The target was thioredoxin from Candidatus Nealsonbacteria bacterium.

Target sequence: MLEFNSQNFEEEVLRNGKLVLVNFWRPGCKPCLVIEPIIEEVAKKFEGRVEVGNFNIMENPEIAQKYKIPATPTLIIFKNGKPIEKAVGLRLKQVLIDKINSLL

Starting minibinder sequence: GPELIEKFVKLAKKAAESNGGPDSSVLKLFVKYKITAREALEIIFEVVFQDFPVEFIKKLIRGVMNRIAGDTEEEKDILRQLENILKALQ

Predicted complex (target, then binder):
């Protein structure tokens, strides 16, 4: 699991040659506690093929505003610097796995 | 699908406001509509996302877990995910 922030977002997410799954979260967000183990399992499954990491929207509001994050958690998959999938709220682990496989 | 999830979430809201728990009325609808383990997990995800009272969520999860036989690998994984949600809500 990677930690994304405003200092590394361009390099680690936008200029990454792999698919990047970003979990946009905030402190005090109860659903964020529920998605975290799901995202960790997804990260382990695609280790080496997909980069997976967290982005705290409260510490970096400019990026959250740019990608129009309406609530936490929000999951975005980036490909070649472009957001190609966005899911607001919780998703089943298998739904995420199936989506990633369709994009590889 | 999404219509079914919205219907159960609305009924769960009424139960939470009236009775304080997801007892007979909400759980009976799982049987009536033959809700799958996967669909039940999706409903629980929406209930968590919409910030229902924690004790309501815990009771709903336990009720759902009691109805899942756990005979398939998918059902075993769903039971594990439900247990993880209970732990996260401690």
């Amino acid at each position: 699991m990677l930690e994304f922030n405003s200092q590394n977002f361009e390099e680690e997410v936008l200029r990454n040659g792999k698919l990047v799954l970003v979990n946009f979260w905030r402190p005090g967000c109860k659903p964020c506690l529920v998605i975290e183990p799901i995202i960790e399992e997804v990260a382990k499954k695609f280790e080496g093929r997909v980069e997976v990491g967290n982005f705290n929207i409260m510490e970096n509001p400019e990026i959250a505003q740019k990608y129009k994050i309406p609530a936490t958690p929000t999951l975005i998959i980036f490909k070649n610097g472009k957001p190609i999938e966005k899911a607001v709220g919780l998703r089943l682990k298998q739904v995420l796995i199936d989506k990633i496989n369709s994009l590889l | 699908g999404p219509e079914l999830i919205e219907k159960f979430v609305k009924l769960a809201k009424k139960a939470a406001e009236s009775n304080g728990g997801p007892d007979s009325s909400v759980l009976k609808l799982f049987v009536k509509y033959k809700i799958t383990a996967r669909e039940a997990l999706e409903i629980i995800f929406e209930v968590v996302f919409q910030d229902f009272p924690v004790e309501f969520i815990k009771k709903l999860i336990r009720g759902v877990m009691n109805r899942i036989a756990g005979d398939t690998e998918e059902e075993k994984d769903i039971l594990r995910q439900l247990e993880n949600i209970l732990k996260a809500l401690q």

None of these binders was made or tested; their structures and binding effects are all predictions.

## Variant 1: Ala88Trp

The Ala88Trp variant's predicted affinity for the target fell sharply. Ala88, in binder helix 5, had only grazed target Leu33, and with tryptophan there the binder could not be placed reliably on the target. The site probably lacked room for so large a ring. The starting sequence remained the working design.

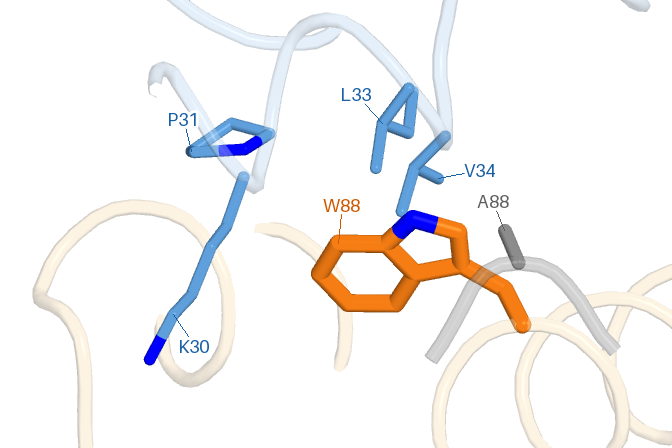
Ala88Trp is shown with the old side chain in gray, the new one in orange, and target Lys30, Pro31, Leu33 and Val34 in blue. Throughout, dashed lines are the polar contacts of just the one model drawn; a bond that most other predictions lack is treated as absent in the text.

## Variant 2: Phe49Glu

As for Phe49Glu, the binder was predicted to bind better. In binder helix 3, Phe49 had rested against target Pro31, Ala71, Pro73, Val88 and Gly89. Glutamate instead lay against target Leu90 and hydrogen bonded to its backbone. Elsewhere, binder Val48 gained contact with target Val34, binder Gln81 met target Lys93, and binder Phe52 formed a backbone hydrogen bond with target Lys30.

A flexible polar side chain may have suited this target loop better than a rigid ring, although the gain could also have come from the contacts formed elsewhere. This variant became the working design.

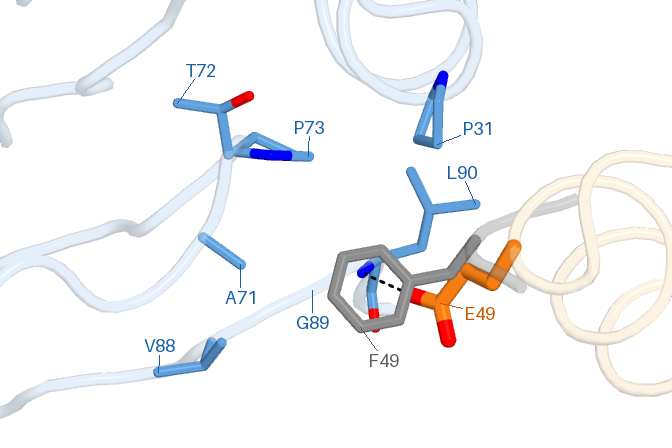
Phe49Glu is shown with target Pro31, Ala71, Pro73, Val88, Gly89 and Leu90.

## Variant 3: Arg80Lys

The Arg80Lys variant was expected to bind on par with the working design. Arg80, in binder helix 5, had formed a salt bridge with target Glu41 while lying near the positive charge of target Lys93. Lysine made no lasting contact with the target. Losing an attraction and a repulsion together may have left the balance unchanged. Arg80 was kept.

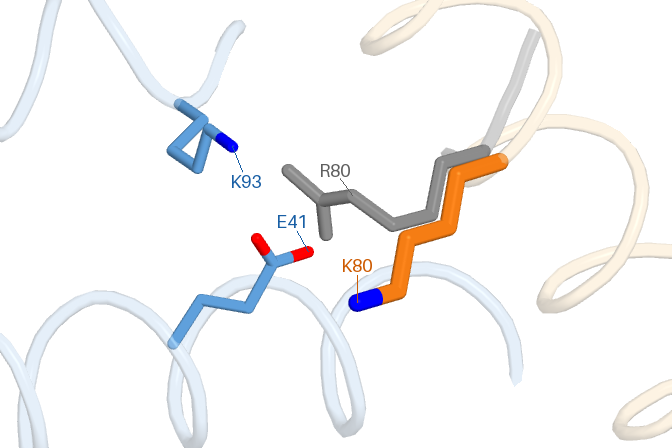
Arg80Lys is shown with target Glu41 and Lys93.

## Variant 4: Glu49Gln/Asp51Asn

Predicted affinity was compromised by Glu49Gln/Asp51Asn. Binder Gln49 kept the hydrogen bond to the backbone of target Leu90, but now leaned on target Pro31. In the adjoining binder loop, Asn51 only brushed target Lys30 and Pro31, where Asp51 had formed a salt bridge with that lysine. The backbone hydrogen bond from binder Phe52 to target Lys30 also went, as did the contact of binder Asn84 with target Pro37.

The lost charge pair is a plausible cause, but the two mutations were not examined separately. Neither was kept.

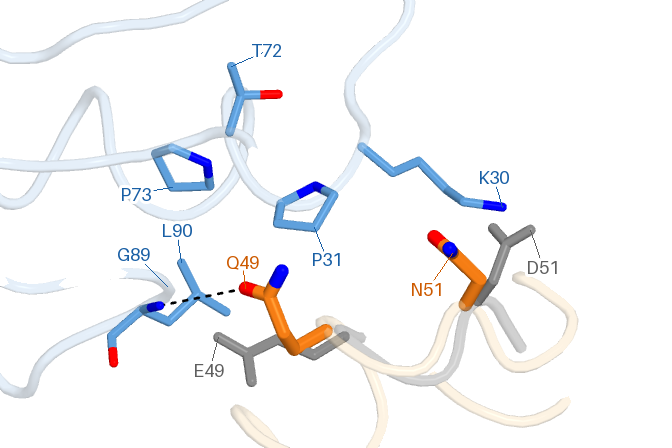
Glu49Gln/Asp51Asn is shown with target Lys30, Pro31, Thr72, Pro73, Gly89 and Leu90.

## Variant 5: Leu89Trp

Following Leu89Trp, the binder was computed to bind more weakly. Leu89, in binder helix 5, had made only glancing contact with target Lys30 and Val34, whereas tryptophan settled against target Leu33 and Val34. These closer contacts do not explain the loss, and they show that more packing need not make a better design. Leu89 stayed.

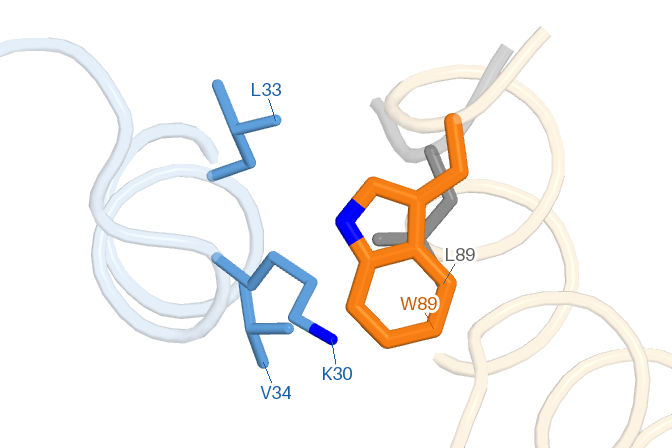
Leu89Trp is shown with target Lys30, Leu33 and Val34.

## Variant 6: Phe52Asp/Leu89Glu

The Phe52Asp/Leu89Glu variant's predicted affinity decreased greatly. Phe52, in a binder loop, had made a backbone hydrogen bond with target Lys30, and binder Leu89 had skimmed target Lys30 and Val34. The variant gave no trustworthy model of the complex. Replacing two hydrophobic side chains with carboxylates may have disturbed local packing or carried a desolvation cost, though neither mutation could be blamed individually. Both were dropped.

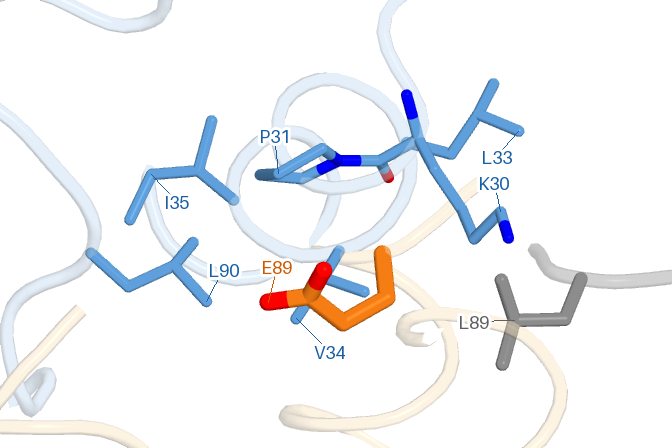
Leu89Glu is shown with target Lys30, Pro31, Leu33, Val34, Ile35 and Leu90, with the variant superimposed on the earlier design's pose.

## Variant 7: Val54Thr/Asn84Lys

With Val54Thr/Asn84Lys, the binder ended up with better predicted binding. In binder helix 4, Val54 had simply rested against target Lys30; threonine, similar in shape but carrying a hydroxyl, hydrogen bonded to it. In binder helix 5, Lys84 kept the contact that asparagine had made with target Pro37 and added a salt bridge to target Glu41. Binder Leu89 also came to lie against target Leu33.

Each mutation gave a charged target residue a complementary partner, so either or both may have helped. Both joined Phe49Glu in the working design.

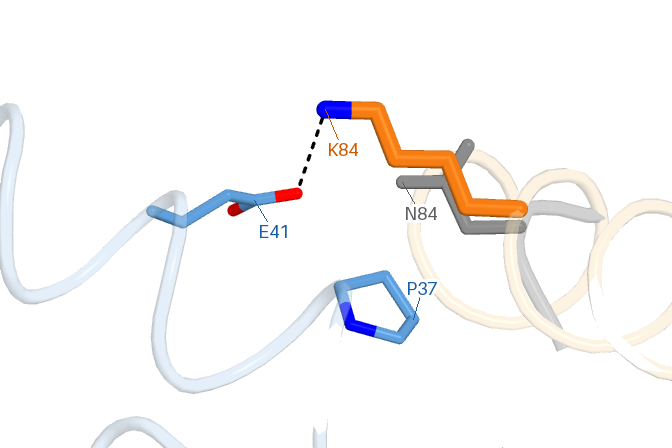
Asn84Lys is shown with target Pro37 and Glu41.

## Variant 8: Phe45Tyr

The Phe45Tyr variant was expected to bind more weakly than the working design. Phe45, in binder helix 3, had spanned a largely nonpolar patch made of target Val34 and Ile38, both helical, and target loop residues Leu90, Arg91 and Leu92. Tyrosine kept these contacts except for the one with Ile38. Its hydroxyl was probably costly to bury without a hydrogen bond partner. Phe45 was retained.

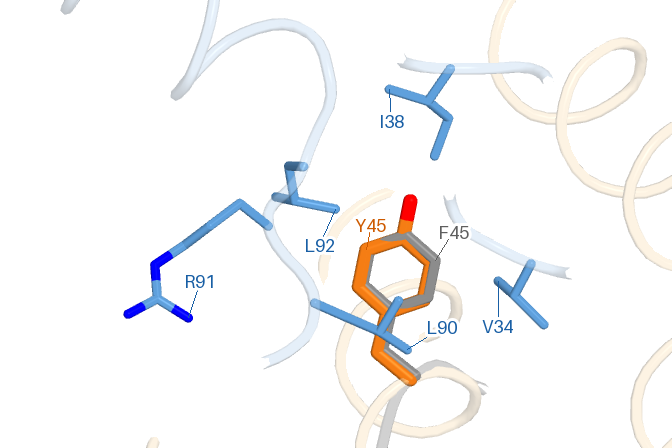
Phe45Tyr is shown with target Val34, Ile38, Leu90, Arg91 and Leu92.

## Variant 9: Phe45Asp

Predicted affinity was severely compromised by Phe45Asp. Binder Phe45 had bridged the target's helix and loop, and with aspartate in its place no dependable binding arrangement emerged. A short, charged side chain presumably could neither cover the nonpolar patch nor shed its water cheaply, even with target Arg91 nearby. The mutation was discarded.

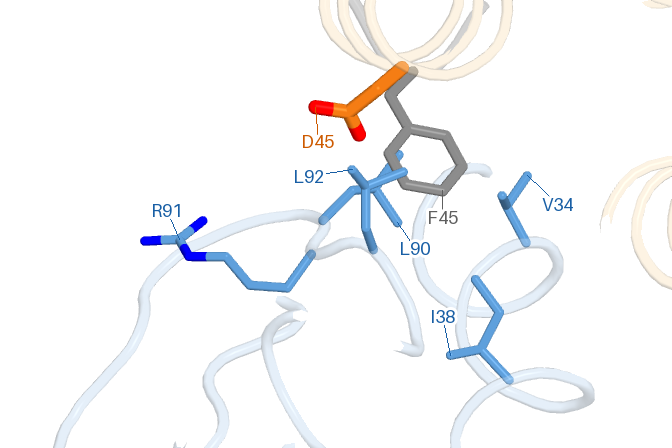
Phe45Asp is shown with target Val34, Ile38, Leu90, Arg91 and Leu92, with the variant overlaid on the earlier design's pose.

## Variant 10: Phe30Tyr

Following Phe30Tyr, the binder was predicted to bind about as strongly as before. Position 30 lay in binder helix 2, and neither ring made sustained contact with the target. An added hydroxyl, unfavorable at binder position 45, apparently mattered little away from the interface. The working design was unchanged.

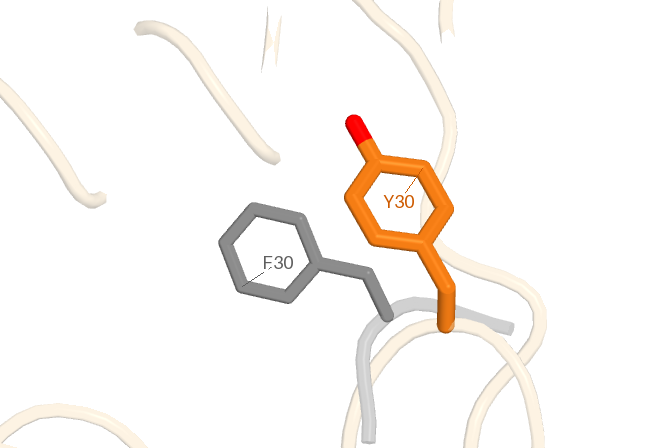
Phe30Tyr is shown with no target residue near enough to be drawn.

## Variant 11: Phe45Tyr/Glu49Asp

The Phe45Tyr/Glu49Asp variant's computed affinity dropped steeply. Binder Tyr45 still met target Leu90, Arg91 and Leu92 but lost target Val34 and Ile38. Binder Asp49 lacked glutamate's hydrogen bond and only skirted target Pro31, Gly89 and Leu90.

Since Phe45Tyr alone had cost less, Glu49Asp probably added to the damage. The shorter side chain may have held its charge in an awkward place, although it was never tried alone. Neither mutation was carried forward.

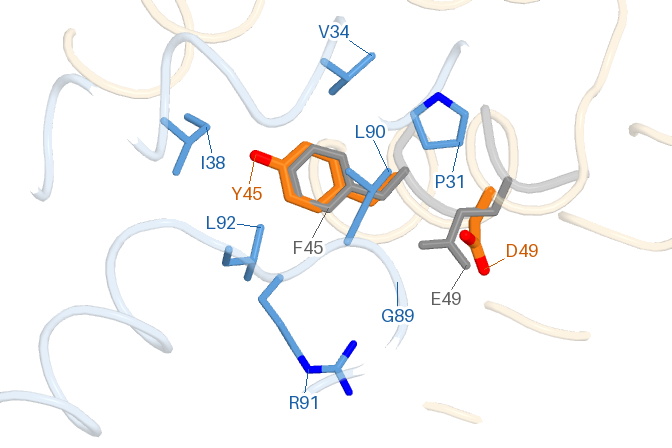
Phe45Tyr/Glu49Asp is shown with target Pro31, Val34, Ile38 and Gly89 through Leu92.

## Variant 12: Phe45Tyr/Ile85Thr

As for Phe45Tyr/Ile85Thr, the binder was predicted to bind worse. This time binder Tyr45 kept all of phenylalanine's partners, including target Ile38, and Thr85 in binder helix 5 met target Val34 as isoleucine had. Binder Glu49 gained contact with target Pro31, while binder Leu89 shifted from target Leu33 to Val34.

With packing largely preserved, hydroxyl groups against a nonpolar surface were a likelier cause than missing contacts. Phe45Tyr had already been unfavorable alone, so the effect of Ile85Thr remained unclear. The pair was set aside.

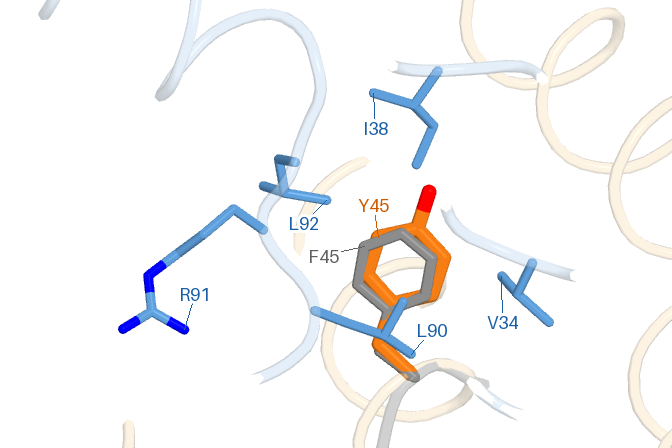
Phe45Tyr is shown among target Val34, Ile38, Leu90, Arg91 and Leu92.

## Variant 13: Val26Leu/Phe45Tyr

The Val26Leu/Phe45Tyr variant was expected to show weaker binding than the working design. Position 26, in binder helix 2, had no persistent contact with the target as either valine or leucine. Binder Tyr45 lost target Ile38, and binder Leu89 lost target Leu33. The outcome resembled that of Phe45Tyr alone, suggesting that Val26Leu did little to offset it. Neither was kept.

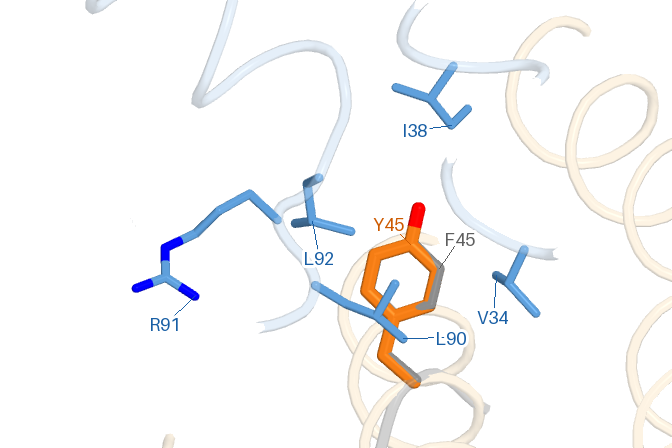
Phe45Tyr is shown beside target Val34, Ile38, Leu90, Arg91 and Leu92.

## Variant 14: Ile57Trp

Predicted affinity was badly compromised by Ile57Trp. Ile57, in binder helix 4, had lain against target Lys30, and after the mutation the binder's position on the target became uncertain. Binder Asp51, Phe52 and Thr54 also gathered around that lysine, so a bulky indole may have crowded a closely fitted site. Ile57 stayed.

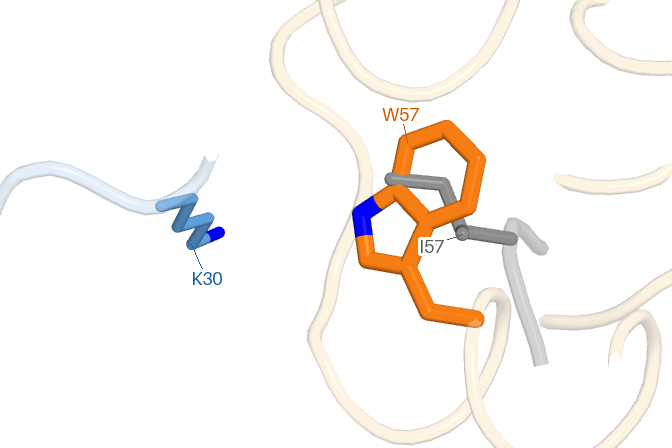
Ile57Trp is shown with target Lys30.

## Variant 15: Asp77Thr

Following Asp77Thr, the binder was modelled as binding more weakly. Asp77, in binder helix 5, had formed a salt bridge with target Lys93 while sitting near the negative charge of target Glu41. Threonine removed both charge interactions and made only slight contact with the lysine. The attraction seems to have outweighed the repulsion here, and Asp77 was retained.

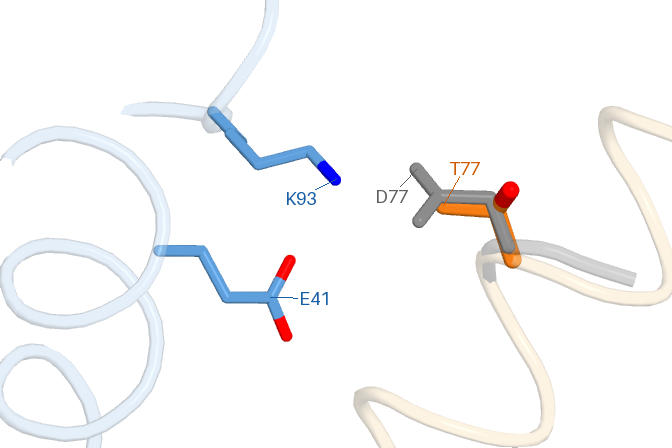
Asp77Thr is shown with target Glu41 and Lys93.

## Variant 16: Glu49Arg

The Glu49Arg variant's predicted affinity was roughly maintained. Binder Glu49 had lain against target Leu90 and hydrogen bonded to its backbone, whereas arginine found no stable partner on the target. The contacts do not explain this tolerance, but it suggests that neither the hydrogen bond nor the negative charge was essential. The earlier gain from Phe49Glu may therefore have owed more to removing the ring. The working design kept Glu49.

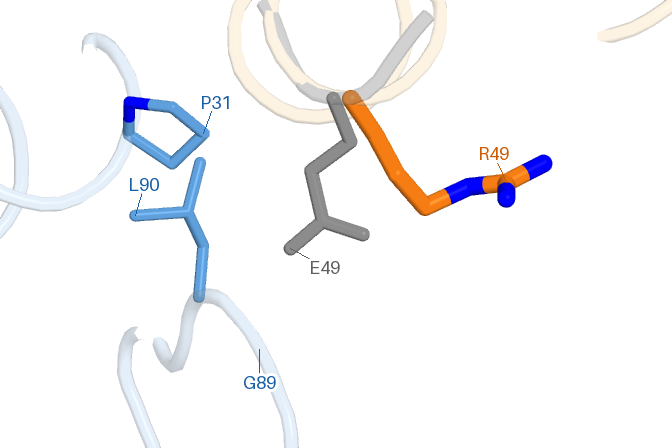
Glu49Arg is shown with target Pro31, Gly89 and Leu90.

## Variant 17: Gln81Lys

With Gln81Lys, the binder ended up with far worse predicted binding. Gln81, in binder helix 5, had rested against target Lys93, and the variant could not be modelled convincingly on the target. A positive charge placed directly beside the target's lysine probably caused repulsion. The mutation was rejected.

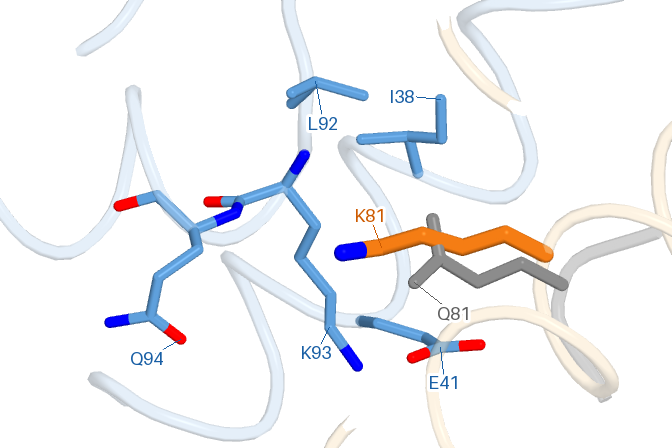
Gln81Lys is shown with target Ile38, Glu41, Leu92, Lys93 and Gln94, with the variant superimposed on the earlier design's pose.

## The final design and what the predictions favored

The best design was variant 7, which carried Phe49Glu/Val54Thr/Asn84Lys. It was predicted to bind far better than the starting design, and its interface was modelled with confidence.

Final sequence: GPELIEKFVKLAKKAAESNGGPDSSVLKLFVKYKITAREALEIIFEVVEQDFPTEFIKKLIRGVMNRIAGDTEEEKDILRQLEKILKALQ

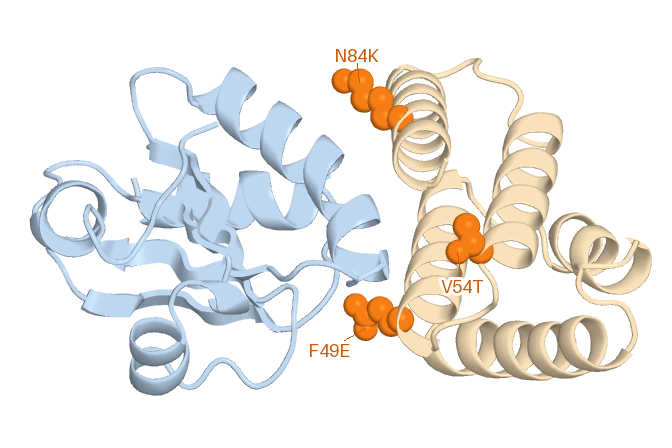
The whole final complex is shown with the target in pale blue, the binder in pale orange and the side chains that differ from the start as orange spheres.

The predictions favored a hydrophobic center, with binder Phe45 covering target Val34, Ile38 and the loop from Leu90 to Leu92. Tyrosine did worse there and aspartate far worse. Binder Val48, Ile85 and Leu89 extended the nonpolar surface. Binder Arg38, Leu41 and Glu42 lay against target Leu92 but were never varied.

Around that center, the predictions favored complementary partners for the target's charges. Target Lys30 was met by the binder's acidic Asp51, the backbone of Phe52, polar Thr54 and aliphatic Ile57. Target Glu41 paired with binder Lys84, and target Lys93 with the binder's acidic Asp77 and neutral Gln81. Binder position 49 did best with a long polar side chain, either glutamate or arginine.

The predictions argued against tryptophan at binder positions 57, 88 and 89, lysine at 81, loss of the acid at 77 and added polarity at 45. They also disfavored neutralizing binder positions 49 and 51 together, or placing acids at both 52 and 89.